# Redesigning a minibinder against ComK, edit by edit

The target was ComK from Bacillaceae, the transcription factor known as the master regulator of competence in *Bacillus subtilis*. Every structure and every outcome below was computed from models; none of the binding has been tested in an experiment.

Target sequence: MTIKADDKSFLVSFETAVLQPVRINNKIYTRVTNISGESTTIGKKPYDIVRQSCAYYGSTFQQAKQLSKDTLGNYLKLPIVVAHDYGNPFILIPLLSPKSDLNVWFSLKAIERLEASEGGCTVVLTNGAKITVNSSIVTLSKQVGFANLLNTHFLKRMSRLSHNEFITSRNQFFQKEFQD

Starting binder sequence: MRRRRRRRRKMFELEQFFLFIVGLKSSGDGGGDPDDFDGPSSFVLEHAASIIKSITDDELDEVFRRFRRMFSEKELEEIKEDYEEALRYLKKL

Predicted structure:
């Protein structure tokens, strides 16, 4: 298995589907799977990739977690908004506590569906790949449900910002009704 | 137009919703600190209540029929009990 030499440069993006821990010589690294189905190993722990990505995209992990708590409630394993592109959020979903060495992170948008399986759950990705985890389908359904609600709230939040500008523009266009 | 894709999508969403509702009563006991759990936010509860109001008896029957094919009788009984407990919790909030 080849580890990329420049692990400081890796950041998640909309191409990122899954971050899975792998143990190599008693150290925890990350197998990153893209939405294409291609995988590579990054010489950082999954949490370090997520934290550094939050920082790069203009927040901190703690700020992202607080937004999730404010939106969803005070839970320990909340999905987070890592970044957004013009209001389109990139949300990562943890299976365990964020700092756990065994934690797996899924991109919300990469998940097609969940299937119950013996001893856990199978996550079916949009690229057709299947990843079996030992968390139950009830646990995963909670995490995905939270992520979908976080996505919805984030979009409403961005819409509210634009609504103030839109309301102002609507007031200026009030003249069209008088001109008819 | 055929509504088969839209109908399949709706049933999948309802299955996920029922499992989500069952999961909302999680104790947070996976090694975390359960004292941080204050329950779902008002935003989450409003969403759940909205979906519950829209569910028809036929949709409910179909979801549990699908669950019989996915879960053992013991597991299904636990899901039913958890769902009913979650509904009582939502009614109190």
């Amino acid at each position: 298995m080849t580890i990329k030499a420049d692990d400081k440069s890796f950041l998640v993006s909309f191409e990122t589907a899954v971050l899975q821990p792998v143990r190599i010589n008693n150290k925890i690294y990350t197998r990153v799977t893209n939405i294409s189905g291609e995988s590579t190993t990054i010489g950082k722990k999954p949490y370090d990739i997520v934290r550094q990505s939050c920082a790069y995209y203009g927040s901190t992990f703690q700020q992202a977690k607080q937004l999730s708590k404010d939106t969803l409630g005070n839970y320990l394993k909340l999905p987070i908004v890592v970044a957004h592109d013009y209001g389109n959020p990139f949300i990562l979903i943890p299976l365990l506590s964020p700092k756990s060495d065994l934690n797996v992170w899924f991109s919300l948008k990469a998940i097609e569906r969940l299937e119950a399986s013996e001893g856990g759950c199978t996550v079916v990705l949009t690229n057709g790949a299947k990843i079996t985890v030992n968390s139950s389908i009830v646990t995963l359904s909670k995490q995905v449900g939270f992520a979908n609600l976080l996505n919805t709230h984030f979009l409403k939040r961005m819409s509210r910002l634009s609504h103030n500008e839109f309301i102002t523009s609507r007031n200026q266009f009030f003249q069209k009704e008088f001109q008819d | 137009m055929r509504r088969r894709r839209r109908r399949r999508r709706k049933m999948f969403e309802l299955e996920q919703f029922f499992l989500f509702i069952v999961g909302l009563k999680s104790s947070g006991d996976g090694g975390g600190d359960p004292d941080d759990f204050d329950g779902p936010s008002s935003f989450v509860l409003e969403h759940a209540a909205s979906i519950i109001k829209s569910i028809t008896d036929d949709e409910l029957d179909e979801v549990f029929r699908r669950f019989r094919r996915m879960f053992s009788e013991k597991e299904l009984e636990e899901i039913k009990e958890d769902y009913e407990e979650a509904l009582r919790y939502l009614k109190k909030l």

The starting design was a 93-residue, mostly helical minibinder with an arginine-rich N-terminus. In the model, helix 1 lay along the target, with F12 against R113, L19 against I137 and S141, and F20 among K142, G145, F146 and L149. Q16 hydrogen-bonded to S141, and L24 reached F146. The loop after helix 1 ran beside the target's 71–77 segment: D36 made a backbone hydrogen bond to N74, F37 sat on Y75, and S41 bonded to the backbone of T71 and L72. On helix 2, F43, V44 and H47 covered L149, with F43 also meeting T71 and H153. F71, in a later loop, rested on I137.

## S26R

This edit replaced a small polar residue near the end of helix 1 with a long, positively charged one. With S26R, the complex was predicted to be far more stable than with the starting design, so R26 was carried forward. The contacts do not explain so large a gain: S26 had only grazed the target's K142, and R26 made an equally slight contact with V138.

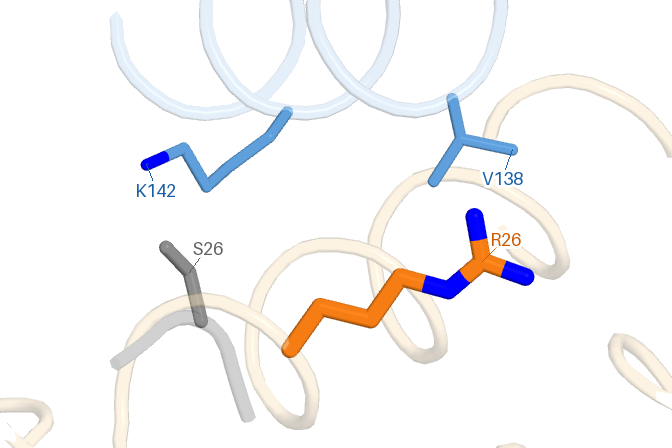
S26R, with the old side chain in gray, the new one in orange and the target's V138 and K142 in blue. Throughout, dashed lines are the polar contacts of just the one model drawn; the text follows the consensus of the predictions, so the two can differ.

## Q16M and V22A

These two helix 1 edits were made together. The interface of the double mutant was predicted to be far worse than that of the current lead, and neither was kept. Q16 had packed on L114 and hydrogen-bonded to S141, while V22 had packed on V138. The model could not place either replacement reliably. Methionine cannot replace glutamine's side-chain hydrogen bond, and alanine offers less surface than valine; either loss may have contributed, but the pair does not separate them.

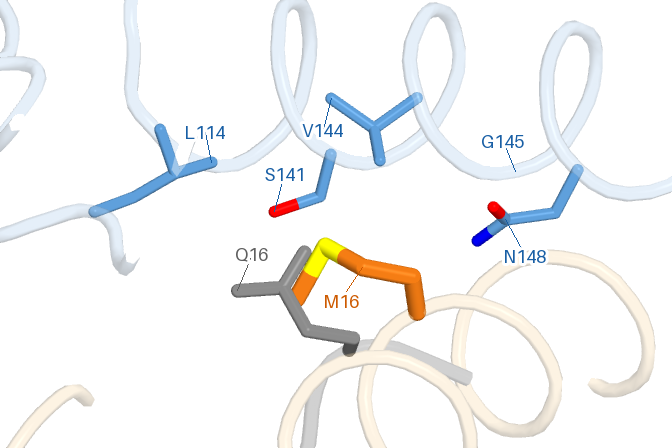
Q16M beside the target's L114, S141, V144, G145 and N148.

## R7E

This edit reversed a charge in the arginine-rich N-terminus. The R7E mutant was classed, by prediction, as affinity-neutral, and the current lead stayed as it was. Neither R7 nor E7 held a steady contact with the target, which probably explains the small effect, although the modelled pose did shift.

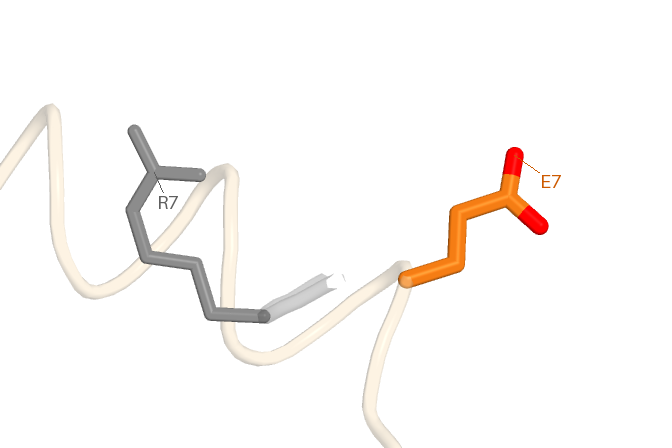
R7E, with the old binder laid onto the new pose and no target residue close enough to be drawn.

## F20Q and G32E

Here a large aromatic side chain in helix 1 became polar, and a loop glycine became acidic. The model predicted that the pair would greatly weaken the interface with the target, and both edits were dropped. F20 had packed against S141, K142, G145, F146 and L149; G32 had only brushed L76. Neither new side chain could be positioned with confidence. Glutamine lacks phenylalanine's aromatic, nonpolar surface, a likely source of trouble beside F146 and L149, though G32E may have added to it.

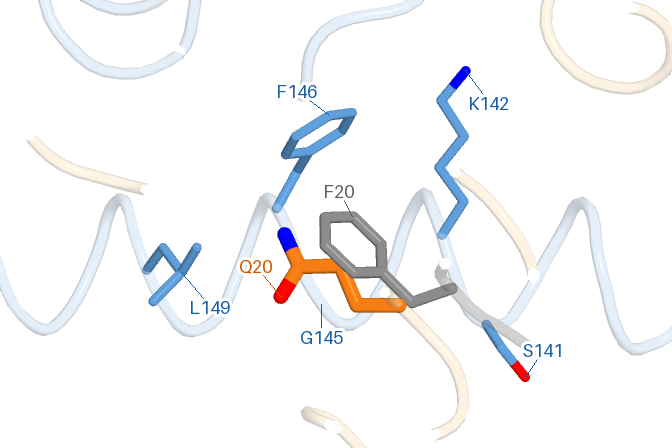
F20Q beside the target's S141, K142, G145, F146 and L149.

## Q16I and M70Q

One edit made helix 1 more hydrophobic, and the other made the start of helix 3 more polar. With both in place, the complex was predicted to be more stable than the current lead, and both were carried forward. I16 gave up the hydrogen bond to S141 but packed on L114, S141 and V144. Q70 hydrogen-bonded to the backbone of L114 and A116, where M70 had made only light contact with A116 and I137. R9 also gained hydrogen bonds to the backbone of L108 and I111, and F12 reached I111, while V22 lost its packing on V138. Nonpolar surface at 16 and a polar group at 70 both seem to suit their surroundings, but their shares of the gain are unknown.

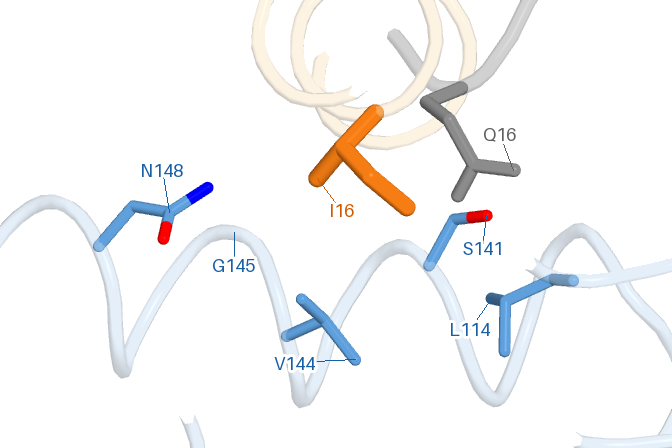
Q16I beside the target's L114, S141, V144, G145 and N148.

## E13R and V22F

These edits put a positive charge and a bulky aromatic on helix 1. The interface of this double mutant was predicted to be worse than that of the current lead, which remained unchanged. R13 touched N148 as lightly as E13 had, while F22 packed more fully on V138. R9 gained a salt bridge with E112 but lost its hydrogen bond to the backbone of L108, and S27 lost its hydrogen bond to K142. Those losses may have outweighed the gains; the pair does not show which edit was responsible.

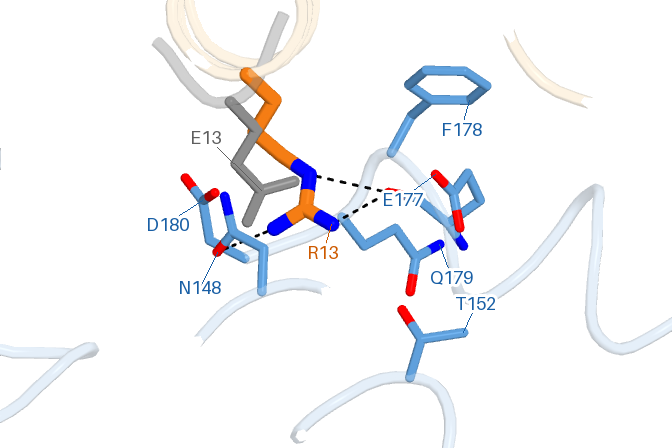
E13R with the target's N148, T152, E177, F178, Q179 and D180.

## S41P

This edit placed a proline in the loop just before helix 2. The S41P mutant was predicted to be affinity-reducing, so S41 stayed. S41 had hydrogen-bonded to the backbone of T71, shared a backbone-to-backbone bond with L72 and packed on L72. P41 packed on L72 and G73 but made neither bond. Proline has no hydroxyl group, so the loss of the side-chain bond is expected and probably mattered.

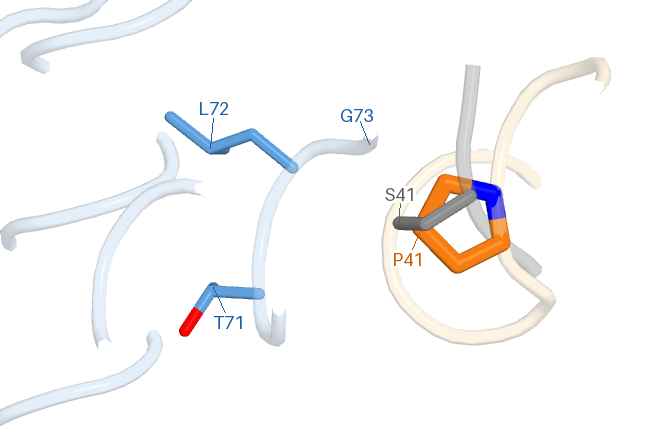
S41P beside the target's T71, L72 and G73.

## D38L

This edit exchanged a charged loop residue for a nonpolar one. The model predicted that D38L would leave the interface about as strong as before, and it was not adopted. D38 had both hydrogen-bonded to and packed on N74; L38 kept only the packing. The retained contact may have made up for the lost bond.

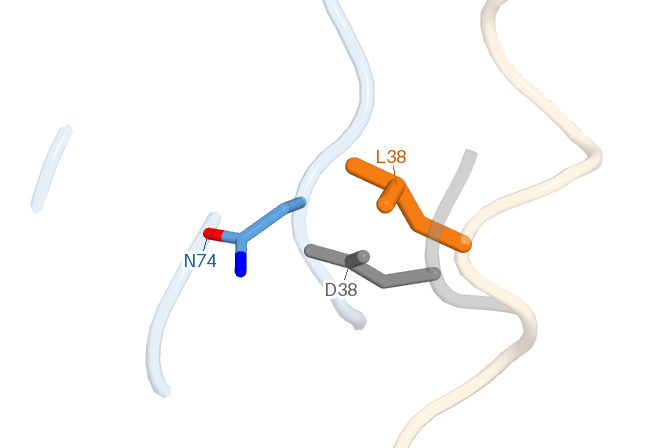
D38L beside the target's N74.

## H47D

On helix 2, an aromatic ring gave way to a short acidic side chain. With H47D, the complex was predicted to be about as stable as before, and the current lead kept H47. H47 had packed on L149 and T152, whereas D47 formed a salt bridge with K156. F37 gained packing on N74, and F43 lost its contact with L149. Opposite charges at 47 and K156 plausibly offset the lost packing.

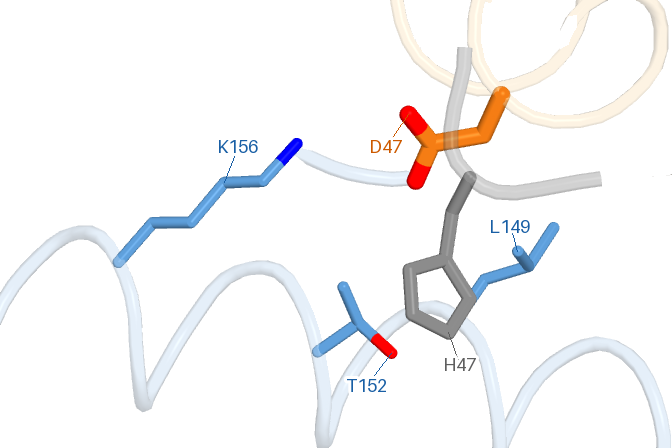
H47D beside the target's L149, T152 and K156.

## R26W and P40I

This pair put a large aromatic at position 26 and a branched nonpolar residue in the loop. The interface was predicted to be worse than the current lead's, and neither edit was kept. W26 packed on V138, more than R26 had managed. I40 only brushed Y75, where P40 had lightly touched both L72 and Y75. Nearby, D35 lost its packing on L76, and D36 lost both its contact with Y75 and its salt bridge with K142. Losing that charge pairing may have hurt, but the cause cannot be assigned to either edit.

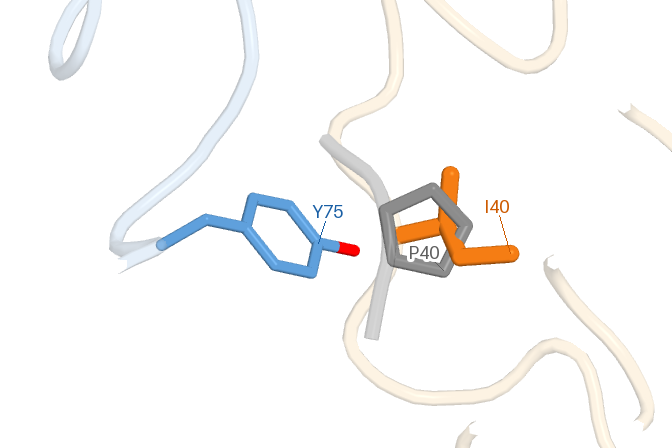
P40I beside the target's Y75, with the old binder laid onto the new pose.

## R8F

This edit replaced a basic N-terminal residue with an aromatic one. The R8F mutant was predicted to be roughly affinity-neutral, and R8 stayed. R8 had formed a salt bridge with E112 but also lay close to the like-charged R113; F8 held no steady contact. R9 lost its bonds to the backbone of L108 and I111, F12 lost I111, and F37 gained N74. Removing both an attraction and a repulsion may partly explain the balance, though the other losses leave it uncertain.

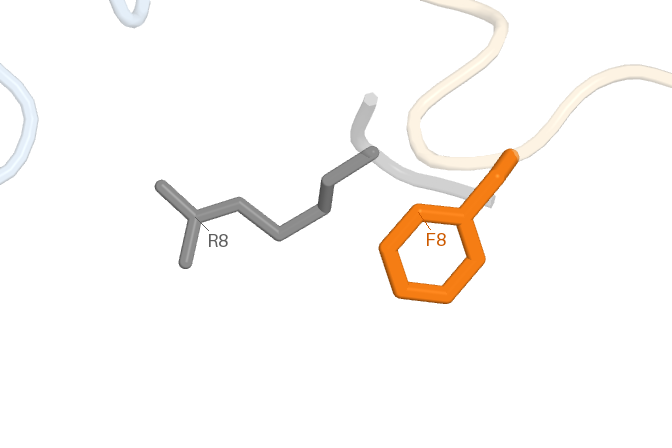
R8F, with the old binder laid onto the new pose and no target residue close enough to be drawn.

## E46L

This edit swapped an acidic residue on helix 2 for a nonpolar one. The model predicted that E46L would leave the interface essentially intact, and the current lead did not change. Neither side chain held a steady contact with the target, which fits the lack of effect.

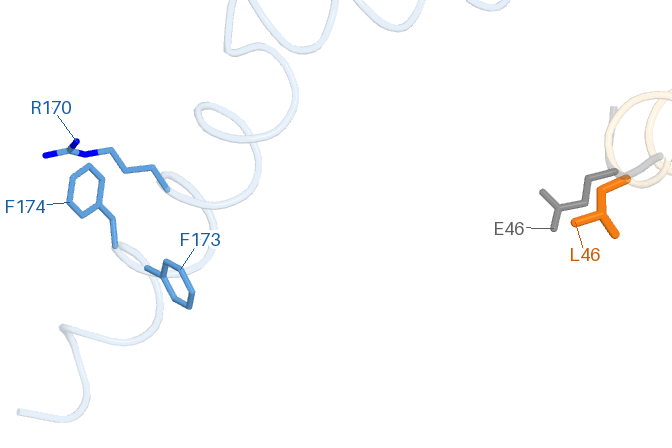
E46L with the target's R170, F173 and F174.

## P40M

This edit replaced the rigid loop proline with a flexible, nonpolar side chain. With P40M, the complex was predicted to be more stable than the current lead, and M40 was carried forward. P40 had made only slight contact with L72 and Y75; M40 made a backbone hydrogen bond to Y75. L24 gained packing on K142 and P34 on L76. D33 formed a salt bridge with K142, while D36 lost its own and its packing on Y75. Freed from proline's constraint, the loop may have settled better against the target.

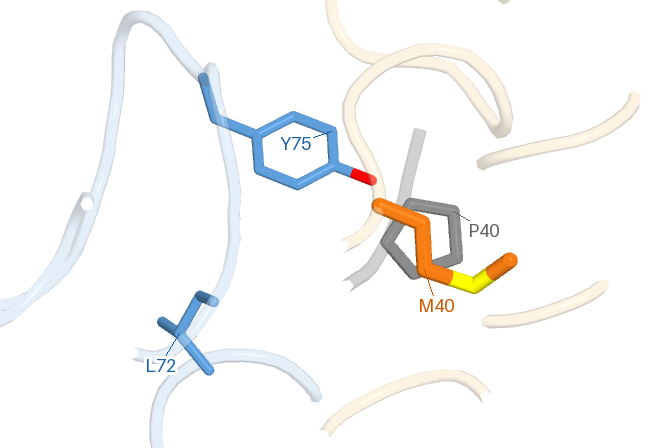
P40M beside the target's L72 and Y75.

## F12Y

This edit added a hydroxyl group to the aromatic ring at position 12. The interface of the F12Y mutant was predicted to be worse than the current lead's, so F12 was retained. F12 had packed on I111, E112, R113 and V144; Y12 kept only R113. R9 also lost its bond to the backbone of I111, L24 lost K142 and P34 lost L76. The extra polar group was probably a poor match for I111 and V144.

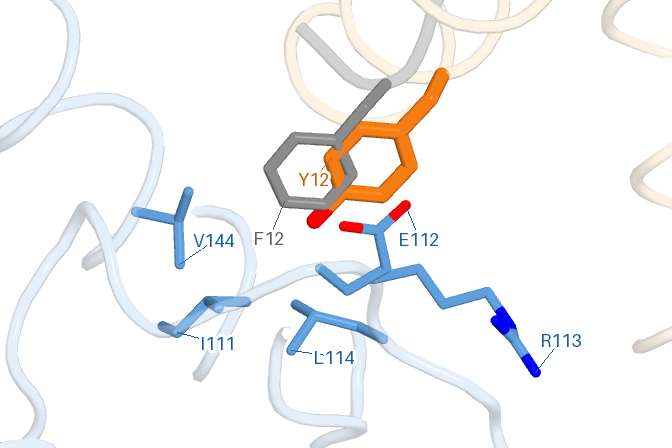
F12Y with the target's I111, E112, R113, L114 and V144.

## G39T

This edit gave a loop glycine a branched side chain. The G39T mutant was predicted to be affinity-reducing, and G39 stayed. G39 had shared a backbone-to-backbone hydrogen bond with N74; T39 only grazed G73 and Y75. D33 lost its salt bridge with K142, P34 its packing on L76 and D35 its packing on Y75. Threonine's added bulk may have kept the loop from sitting as closely.

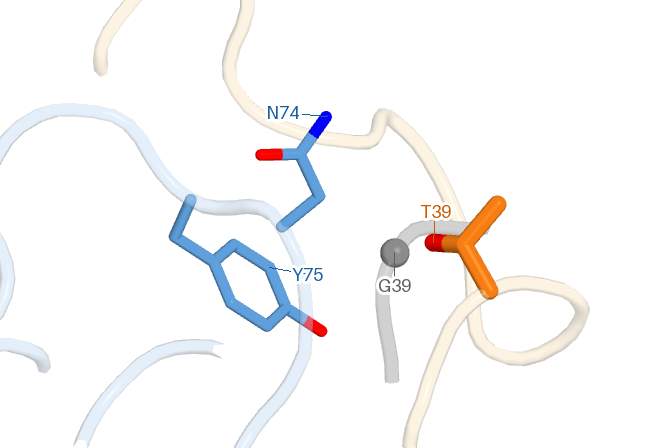
G39T beside the target's N74 and Y75.

## G28Y

This edit placed a large aromatic near the end of helix 1. The model predicted that G28Y would leave the interface about as strong as before, and it was not adopted. Neither residue held a steady contact with the target, so little change was to be expected.

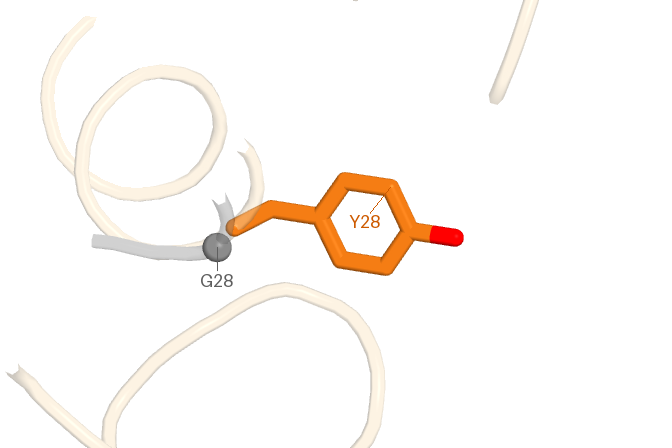
G28Y, with no target residue close enough to be drawn.

## S41P, with M40 in place

The same proline edit was now made beside M40. With it, the complex was predicted to be less stable than the current lead, and S41 stayed. S41 now hydrogen-bonded to the backbone of both T71 and L72, besides its backbone-to-backbone bond with L72. P41 again lost the hydrogen bonds and kept only packing, on L72 and G73. D35 lost its contacts with L76, and P34 lost its own. The missing hydroxyl is again a likely contributor.

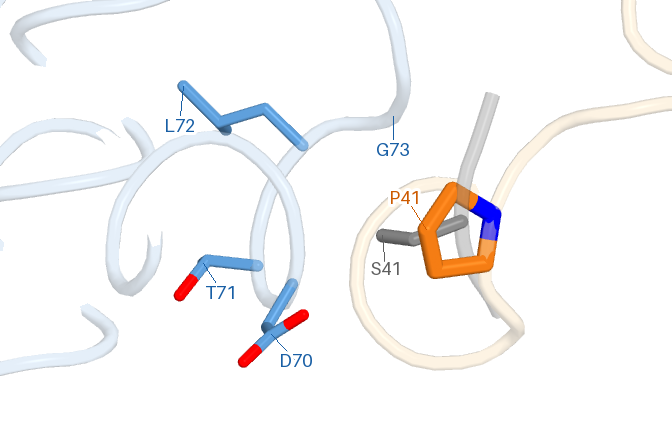
S41P with the target's D70, T71, L72 and G73.

## F71L

This edit traded an aromatic ring for a smaller nonpolar side chain. The interface of the F71L mutant was predicted to be worse than the current lead's, and F71 was retained. F71 had packed on I137; L71 only skimmed A116. L19 gained V138, but L24 lost K142, D33 lost its salt bridge with K142, and D35 lost its bond to the backbone of L76. Leucine's smaller surface probably could not fill the same space.

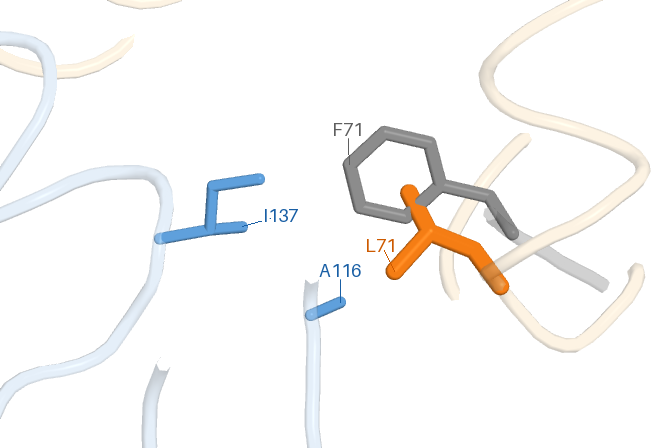
F71L beside the target's A116 and I137.

## The final design

The best design overall carried S26R, Q16I, M70Q and P40M, and was predicted to bind far better than the starting design.

Final binder sequence: MRRRRRRRRKMFELEIFFLFIVGLKRSGDGGGDPDDFDGMSSFVLEHAASIIKSITDDELDEVFRRFRRQFSEKELEEIKEDYEEALRYLKKL

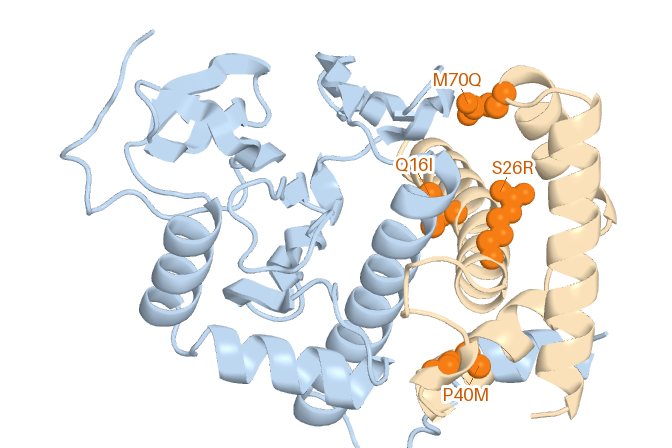
The whole final complex, with the target in pale blue, the binder in pale orange and the side chains that differ from the start as orange spheres.

## What this target wants from a binder

The predictions favor a nonpolar helix 1 face against the target's 111–114 strand and 137–149 helices. Phenylalanine suits position 12, where even an added hydroxyl was unfavorable. Isoleucine at 16 and phenylalanine at 20 fit the same picture, but the edits there were tested only in pairs. L19, F43 and V44 supply further nonpolar contact, though they were never varied. An aromatic is favored at 71, against I137.

Beside target residues 71–77, the loop needs hydrogen bonds as well as packing. The predictions favor serine at 41, glycine at 39 and methionine at 40, and advise against proline at 41. Acidic loop residues can pair with K142. Glutamine at 70 can reach the backbone of L114 and A116, although its benefit was never separated from that of I16.

Arginine at 26 is strongly favored over serine, for reasons the contacts leave open. Position 47 accepts histidine or aspartate, and 38 accepts aspartate or leucine. Positions 7, 28 and 46, which lack steady contacts, appear to offer little leverage. The main things to avoid are polar groups facing the nonpolar patches and loop changes that cost hydrogen bonds to the target's backbone.